User: The target is the thioredoxin-like [2Fe-2S] ferredoxin from Thermosipho: MNNLKKINVEICVGTACHLMGSNALVNMVETLSDEVKKHLNFKYSLCFGDCNKGHTPPIVRVNDTTYTSVTPEKLREIIFSCLEEIK

The starting antibody Fv is: VH: QVQLQHSGGGLEQPGGSLRISCAASGFTGSFGRFSWVRQAPGKGLQWVSTIWDFGDWTHYADSVRGRFTVSRDTSKNMVYLQMNSLRVEDTALYYCVKRHRHLEFWGQGTLVTVSS VL: DIQMTQSPATLSVSPGETVTLSCRASQSVNNKVAWYRHKAGQAPMILVSGASTRASGAPARFSGSGYGTEFTLTITSLQSEDFAVYYCLQYLDSRGTFGQGTKVEVK

Computed backbone of the complex, before any changes:
């Protein structure tokens, strides 16, 4: 059986990312429609280790790609660009 | 049976306004985007604007920002480009482009001519 | 903005030859590059997307490669309909950016 392809979205909610506004990312994801959400594996992570490399929070990992300085609009654009490529 | 059908276009004066349209058929509710791409005489392809399927998320090339507005009427499966404050350099063949489920479809284009 | 630079600007070749066109991005666009053939009087035709995935309906003689900033399109056994202008496009972001085009013309 073919499985529904899903997009893995991990939002860093560690202290630095929380202070830099990761809650706005979480809030935006909650506003997405049920049709969009069924394609997402959404979870929170405490630390990806990227803060030690001079990266600017908030940090999000989408599938195998890490993004920094993520705003709600940027995250939405990333999610929808990935959805656009689902067969 | 995906089809994009252009309408509108024509001749206008500098400073005037014109609306061009693109009707989409054969698509079902899905994830994707519409873009407007133009080609001026003797020039290459230039991206003009993008509107995403799920809302009013719009983006514009700097050369048209503040003058052009892209919009959708989902009940009619239409995408529009309202062009205000037209300039001679806006003269071009305008294509609508739809990306949908890793596929890409182009309309045949509509000509907009801006001259005194 | 991400700049896409194509080379060569013009290529003069004979039918049946194999040609390679290049496209360079000013910053990484991962594999989010598409290639188009544009014949006068017709809408552009997508040939390749995802840098290397041949588009549905594109002839098998077209192949693409690349990742990051350097991309190529190869046309084997060039046909009469292949004398046209070719564009690369980055679509990593919403703004899409075309290269300036490569004209492939008959020698």
């Amino acid at each position: 059986m073919n499985n529904l392809k899903k997009i893995n979205v991990e939002i860093c909610v560690g202290t630095a990312c929380h202070l830099m506004g990761s809650n706005a990312l979480v809030n935006m994801v909650e506003t997405l429609s049920d049709e969009v959400k069924k394609h997402l594996n959404f979870k929170y992570s405490l630390c990806f280790g990227d803060c030690n490399k001079g990266h600017t929070p908030p940090i999000v990992r989408v599938n195998d790609t890490t993004y920094t300085s993520v705003t709600p609009e940027k995250l939405r654009e990333i999610i929808f660009s990935c959805l656009e490529e689902i067969k | 049976q995906v089809q994009l059908q252009h309408s509108g276009g024509g001749l206008e004066q500098p400073g005037g306004s014109l609306r061009i349209s693109c009707a989409a058929s054969g698509f079902t509710g899905s994830f994707g985007r519409f873009s407007w791409v133009r080609q001026a005489p003797g020039k290459g392809l230039q991206w003009v604007s993008t509107i995403w399927d799920f809302g009013d998320w719009t983006h514009y090339a700097d050369s048209v920002r503040g003058r052009f507005t892209v919009s959708r009427d989902t009940s009619k499966n239409m995408v529009y480009l309202q062009m205000n404050s037209l300039r001679v350099e806006d003269t071009a063949l305008y294509y609508c482009v739809k990306r949908h489920r890793h596929l890409e479809f182009w309309g045949q284009g509509t000509l907009v001519t801006v001259s005194s | 903005d991400i700049q896409m630079t194509q080379s060569p600007a013009t290529l003069s070749v004979s039918p049946g030859e194999t040609v390679t066109l290049s496209c360079r991005a000013s910053q990484s666009v991962n594999n989010k590059v598409a290639w188009y053939r544009h014949k006068a009087g017709q809408a552009p035709m997508i040939l390749v997307s995802g840098a290397s995935t041949r588009a549905s309906g594109a002839p098998a003689r077209f192949s693409g490669s690349g990742y990051g900033t350097e991309f190529t399109l190869t046309i084997t056994s060039l046909q009469s309909e292949d004398f046209a202008v070719y564009y690369c496009l980055q679509y990593l972001d919403s703004r899409g950016t075309f290269g300036q085009g490569t004209k492939v013309e008959v020698k």

Where do they meet?

Model: Mainly on two helical stretches of the target, where hydrophobic Val36, Phe80 and Leu83 lie among acidic Glu35, Glu77, Glu84 and Glu85. Numbering is sequential along each chain. All structures and effects on binding here are computed, so they are plausible guesses rather than measurements.

User: What does heavy-chain Gly29His + Phe54Lys do?

Model: It is predicted to bind worse than the start. Heavy-chain Gly29 has no steady contact, while Phe54, in CDR-H2, rests on target Val36 and Phe80. A charge may suit that patch poorly, but the variant cannot be placed reliably.

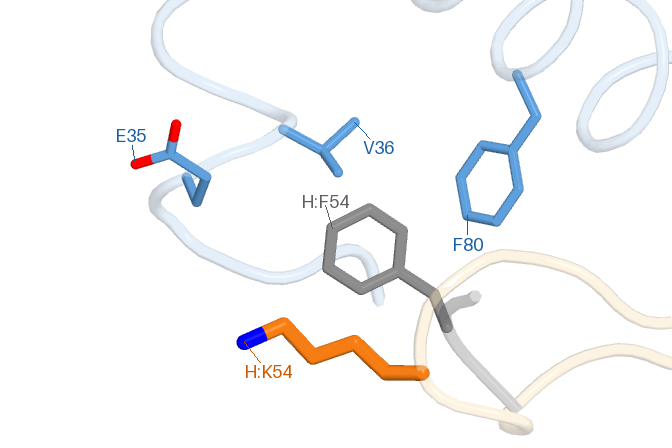
Heavy-chain Phe54Lys near target Glu35, Val36 and Phe80, with the old side chain gray, the new one orange and target residues blue. Only one of the repeated predictions is pictured each time, with dashes for its possible hydrogen bonds; the text counts only contacts that most of the models share.

User: And light-chain Lys32Asn?

Model: Predicted affinity decreases. This CDR-L1 lysine forms a salt bridge with target Glu85. Neutral asparagine cannot, which probably matters, although the new pose is uncertain.

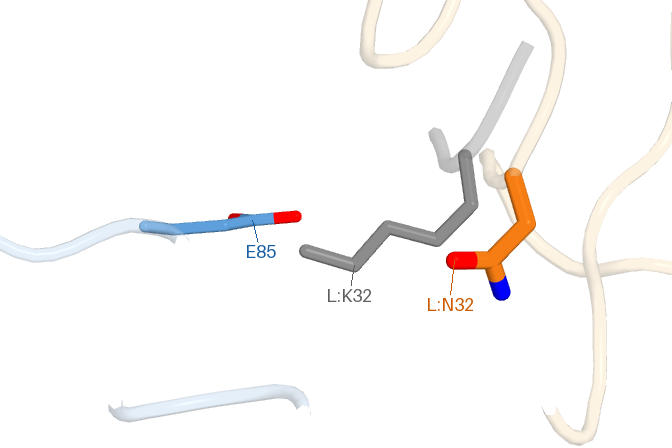
Light-chain Lys32Asn beside target Glu85, laid onto the earlier pose.

User: What about heavy-chain Phe31Leu + Phe54Asn?

Model: The modelled interface deteriorates. Heavy-chain Phe31, in CDR-H1, lies against target Glu35, Val36, His39 and Leu83. Removing two rings may cost packing, but no dependable pose shows this.

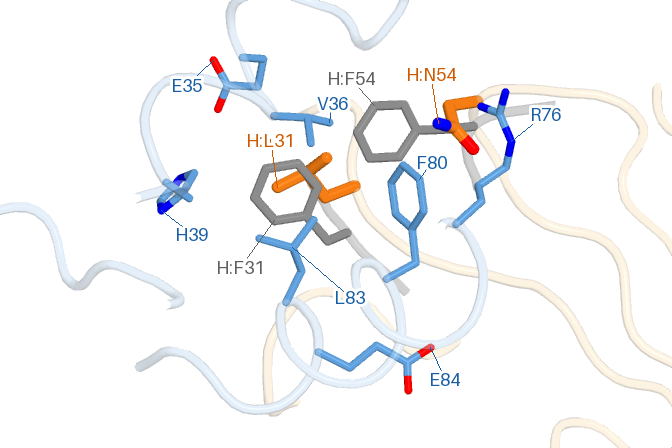
Heavy-chain Phe31Leu + Phe54Asn near target Val36, His39, Phe80 and Leu83.

User: Heavy-chain Trp52Phe?

Model: It is predicted to be damaging. This CDR-H2 tryptophan covers target Phe80, Ser81 and Glu84. A smaller ring may not span them, though its placement is unresolved.

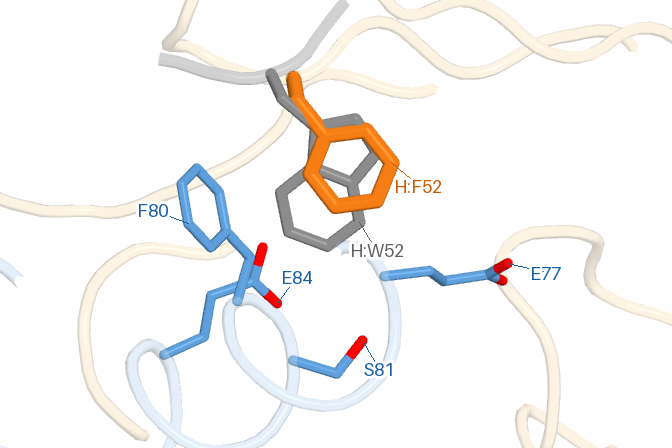
Heavy-chain Trp52Phe with target Glu77, Phe80, Ser81 and Glu84.

User: How does heavy-chain Phe54Ile + Arg99Ser fare?

Model: Predicted affinity decreases, with no trustworthy pose. Besides the ring at heavy-chain 54, it removes the CDR-H3 arginine that pairs with target Glu84. Either change could be responsible.

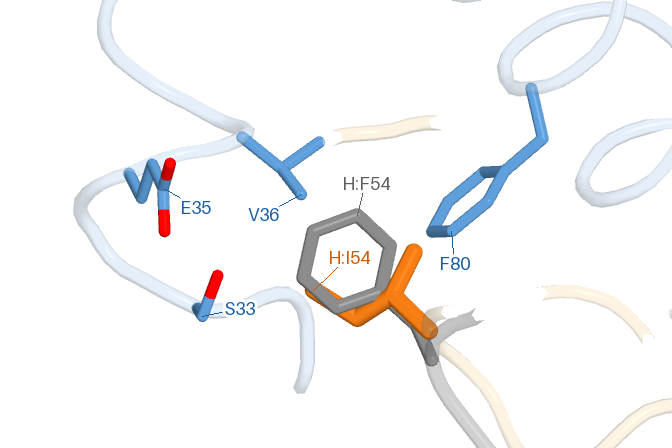
Heavy-chain Phe54Ile near target Glu35, Val36 and Phe80, laid onto the earlier pose.

User: And heavy-chain Gly32Ser + Phe54Val?

Model: The modelled interface improves, making this the running best. Heavy-chain Val54 meets target Glu35 instead of Val36 and Phe80. Heavy-chain Ser32 has no steady contact, where glycine grazes target Glu84. Heavy-chain Phe31 loses target Val36, and heavy-chain Arg99 loses its salt bridge, so the contacts do not explain the gain.

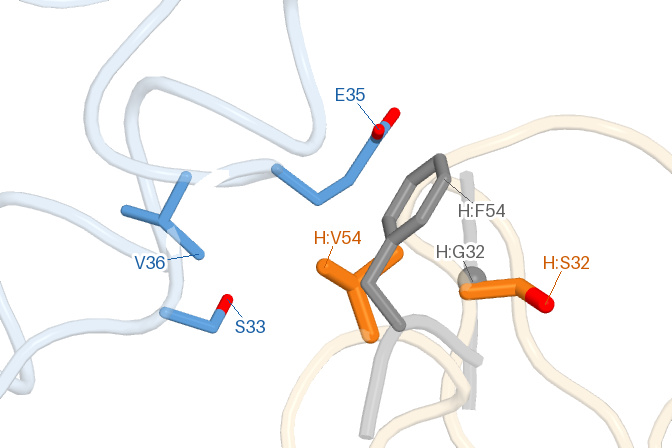
Heavy-chain Gly32Ser + Phe54Val near target Ser33, Glu35 and Val36, with the old binder laid onto the new pose.

User: What about heavy-chain Arg99Gly + Arg101Lys?

Model: It is predicted to bind far worse. In the running best, heavy-chain Arg99 only brushes target Glu84, while heavy-chain Arg101 hydrogen-bonds to the target backbone at Glu84 and Ile86 and rests on Glu85 and Lys87. Lysine may not reproduce those bonds, but the new arrangement is unclear.

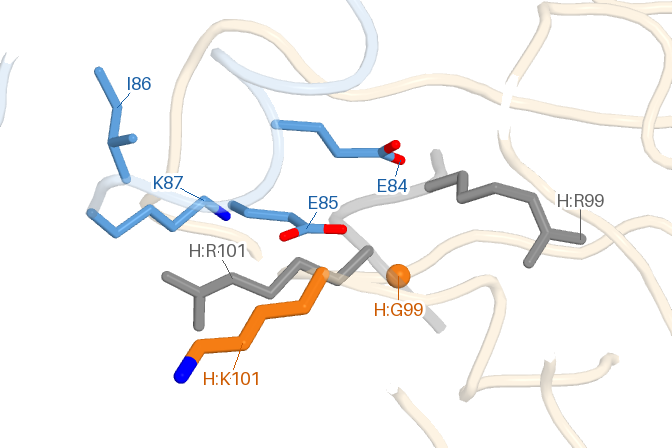
Heavy-chain Arg99Gly + Arg101Lys with target Glu84 through Lys87.

User: Heavy-chain Phe31Leu alone?

Model: Predicted affinity decreases. The ring now sits against target His39 and Leu83. Leucine, which cannot be confidently placed, may lack the broad face they favor.

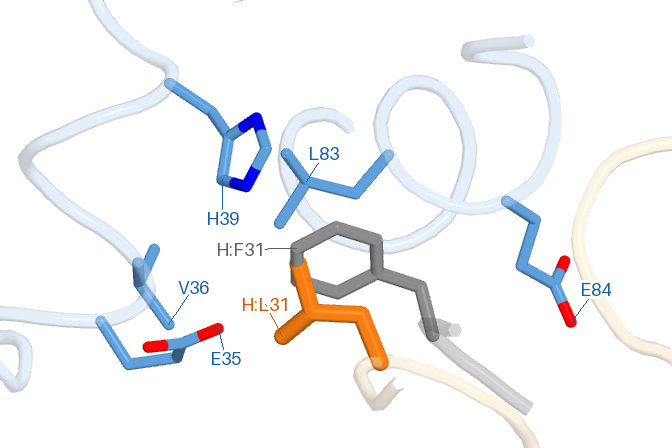
Heavy-chain Phe31Leu near target Val36, His39 and Leu83.

User: And heavy-chain His100Lys?

Model: It is predicted to be advantageous and joins the running best. The CDR-H3 histidine hardly reaches target Glu84, whereas lysine hydrogen-bonds to the backbone of target Glu84 and Ile86. Its long, positive side chain plausibly suits the exposed carbonyls at the helix end. Heavy-chain Phe31 also regains target Val36, though heavy-chain Arg101 nears the like-charged target Lys87.

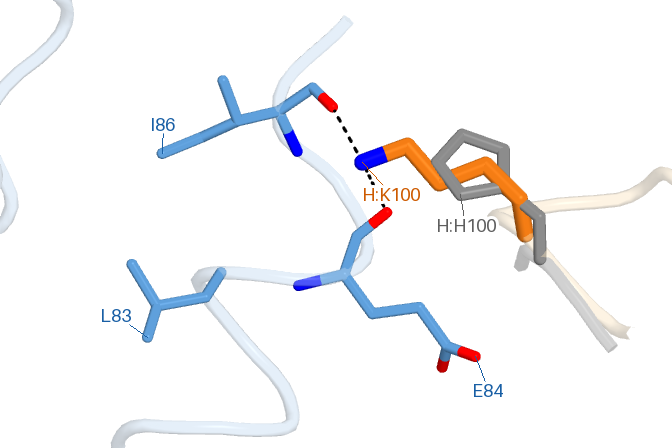
Heavy-chain His100Lys with target Leu83, Glu84 and Ile86.

User: What does heavy-chain Arg99Gly do alone?

Model: The modelled interface deteriorates sharply. Only a glancing contact with target Glu84 disappears directly, but heavy-chain Phe31, Lys100 and Arg101 lose target Val36, Ile86 and Glu85, respectively. New contacts with target Glu77 and Ser81 apparently do not compensate. The arginine may support the loop's shape.

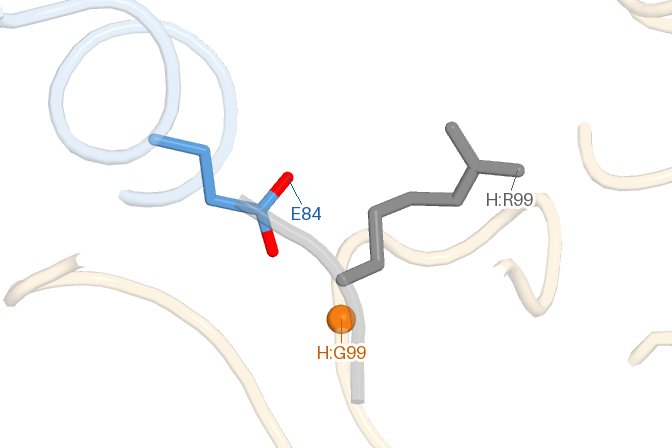
Heavy-chain Arg99Gly beside target Glu84.

User: Heavy-chain Ser30Arg + Gly55Glu?

Model: Predicted affinity increases, and both changes enter the running best. Neither old residue has a steady contact. Heavy-chain Arg30 forms a salt bridge with target Glu35, albeit near positive target Lys38. Heavy-chain Glu55 pairs with target Arg76, hydrogen-bonds to the side chain and backbone of target Ser33, and lies against target Leu32, Val36 and Phe80. Heavy-chain Val54 gains target Val36 and Phe80, while heavy-chain Phe31 loses the former. Both new charge pairs may help, but their shares are unknown.

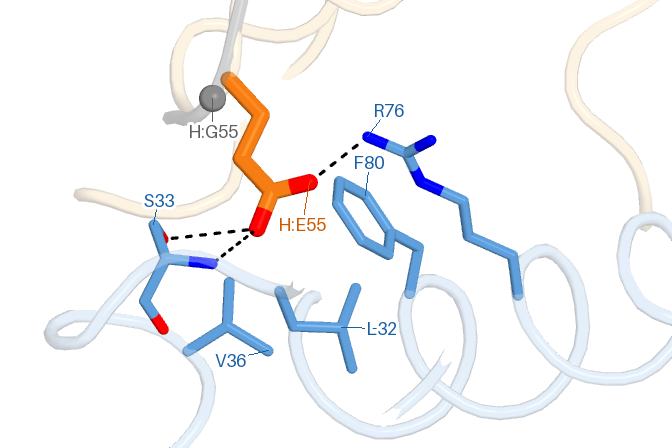
Heavy-chain Gly55Glu with target Leu32, Ser33, Val36, Arg76 and Phe80.

User: How about heavy-chain Phe31Val + Arg99Trp?

Model: It is predicted to be very damaging, and no reliable pose emerges. Valine may be too short to replace the ring against target Glu35, His39 and Leu83, and tryptophan may distort CDR-H3.

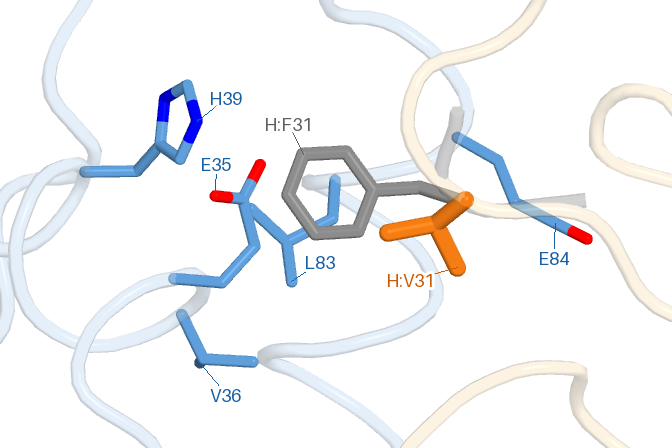
Heavy-chain Phe31Val near target Glu35, His39 and Leu83.

User: And heavy-chain Arg30Lys + His59Leu?

Model: Predicted affinity decreases steeply. Lysine keeps the salt bridge to target Glu35, but leucine loses the CDR-H2 histidine's hydrogen bond to target Glu77 and merely skims target Glu73. Heavy-chain Val54 and Lys100 also lose contacts. The missing histidine bond is a plausible cause, though not isolated.

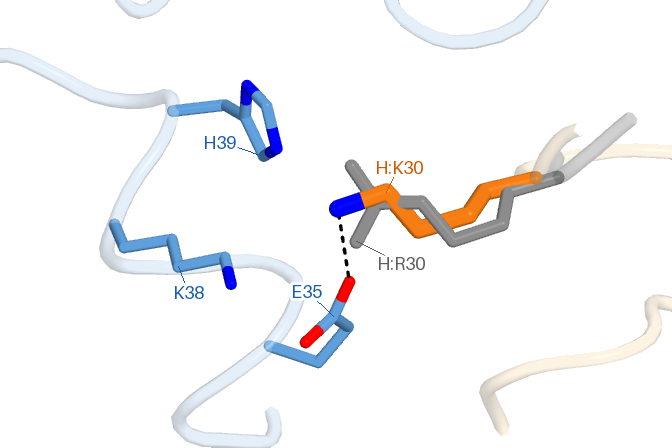
Heavy-chain Arg30Lys with target Glu35, Lys38 and His39.

User: Heavy-chain Trp52Asn + light-chain Asp93Asn?

Model: This variant is predicted to bind much worse. Heavy-chain Asn52 keeps target Phe80 but loses Glu84, while light-chain 93 grazes target Glu77 either way. Heavy-chain Phe31 and Arg33 gain contacts as Val54 and Glu55 lose some, suggesting rearrangement around the missing ring.

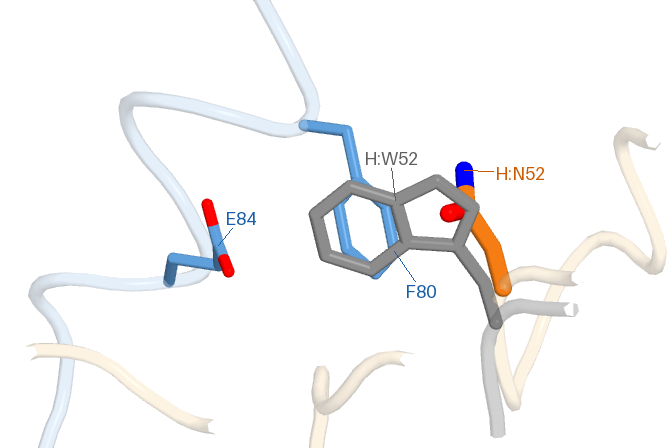
Heavy-chain Trp52Asn with target Phe80 and Glu84.

User: What about heavy-chain Glu55Gly + light-chain Ser94Gly?

Model: The modelled interface deteriorates greatly. Heavy-chain 55 gives up its salt bridge, hydrogen bonds and packing, scarcely reaching target Ser33. Light-chain 94, in CDR-L3, keeps only its backbone bond to target Glu77, and heavy-chain His59 loses its bond there too. The losses probably add up.

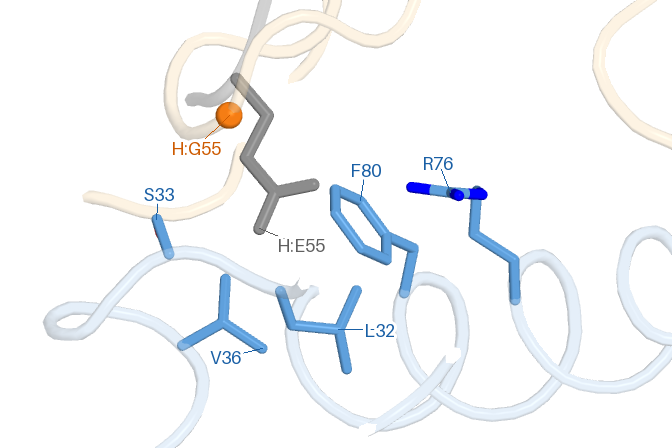
Heavy-chain Glu55Gly near target Ser33, Val36, Arg76 and Phe80.

User: Heavy-chain Arg99Leu + light-chain Leu92Gly?

Model: It is predicted to bind worse. Heavy-chain 99 still brushes target Glu84, and light-chain 92 loses only a faint touch on target Ser81. The contacts leave this unexplained.

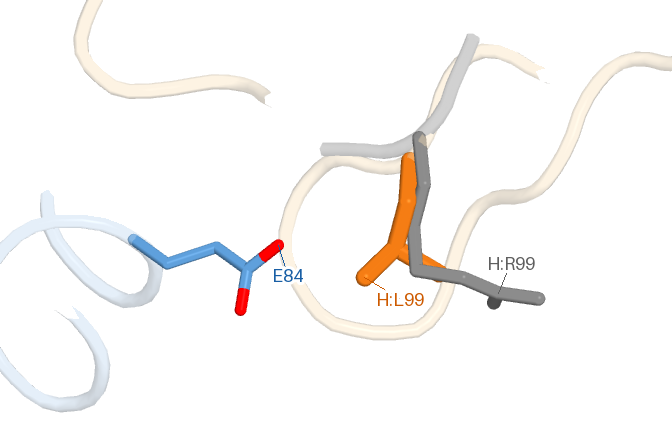
Heavy-chain Arg99Leu beside target Glu84.

User: And light-chain Asp93Asn + Ser94Thr?

Model: Predicted affinity decreases sharply. Threonine keeps both of serine's hydrogen bonds to target Glu77, and light-chain 93 stays marginal. Heavy-chain Val54 loses target Val36, which hardly accounts for so large a drop.

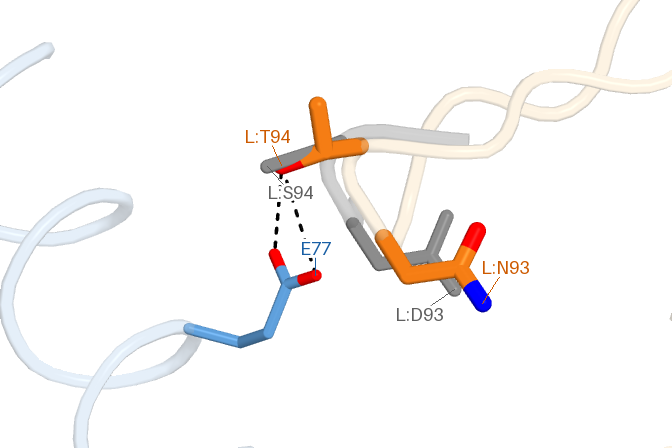
Light-chain Asp93Asn + Ser94Thr beside target Glu77.

User: How does heavy-chain Arg99Ser + Arg101Lys fare?

Model: It is predicted to be highly damaging. Serine has no steady contact, and lysine only skims target Glu84 and Glu85, where arginine rests on target Glu85 and Lys87. Heavy-chain Val54 and Glu55 lose some packing too, suggesting effects beyond CDR-H3.

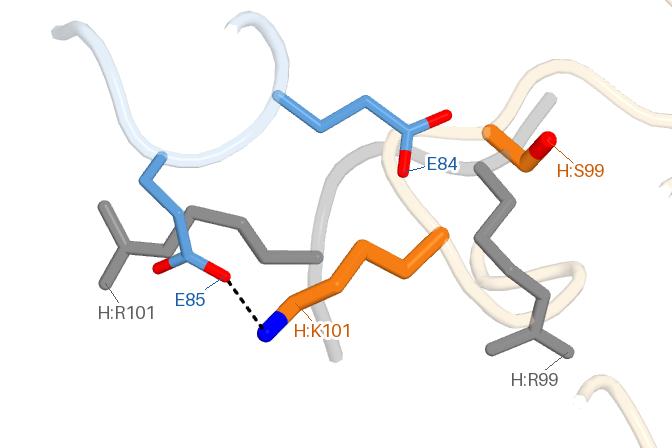
Heavy-chain Arg99Ser + Arg101Lys near target Glu84 and Glu85, with the old binder laid onto the new pose.

User: Which design is best overall?

Model: The one carrying heavy-chain Ser30Arg + Gly32Ser + Phe54Val + Gly55Glu + His100Lys. It is predicted to bind far better than the start, with moderate confidence in the modelled interface. Its sequence is: VH: QVQLQHSGGGLEQPGGSLRISCAASGFTGRFSRFSWVRQAPGKGLQWVSTIWDVEDWTHYADSVRGRFTVSRDTSKNMVYLQMNSLRVEDTALYYCVKRKRHLEFWGQGTLVTVSS VL: DIQMTQSPATLSVSPGETVTLSCRASQSVNNKVAWYRHKAGQAPMILVSGASTRASGAPARFSGSGYGTEFTLTITSLQSEDFAVYYCLQYLDSRGTFGQGTKVEVK

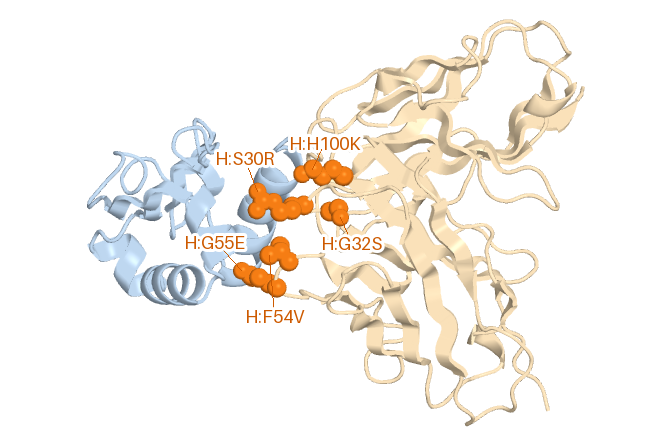
The final complex, with the target pale blue, the binder pale orange and changed side chains as orange spheres.

User: What does this target want from a binder?

Model: The predictions favor hydrophobic packing ringed by matching charges. Heavy-chain aromatics Phe31, Trp52 and Trp57, with the smaller Val54, cover the patch around target Val36, Phe80 and Leu83. Positive heavy-chain Arg30, heavy-chain Arg33 and light-chain Lys32 meet target Glu35, Glu84 and Glu85, respectively, while negative heavy-chain Glu55 meets target Arg76 and Ser33. Heavy-chain Lys100 and Arg101 reach the target's helix end, and heavy-chain His59 and light-chain Ser94 hydrogen-bond to target Glu77.

They disfavor shrinking heavy-chain Phe31 or Trp52, neutralizing light-chain Lys32, and replacing heavy-chain Arg99, despite its slight contact. Stripping the polar side chains at heavy-chain 55 and 59 or light-chain 94 also looks unfavorable, though that evidence comes only from paired changes.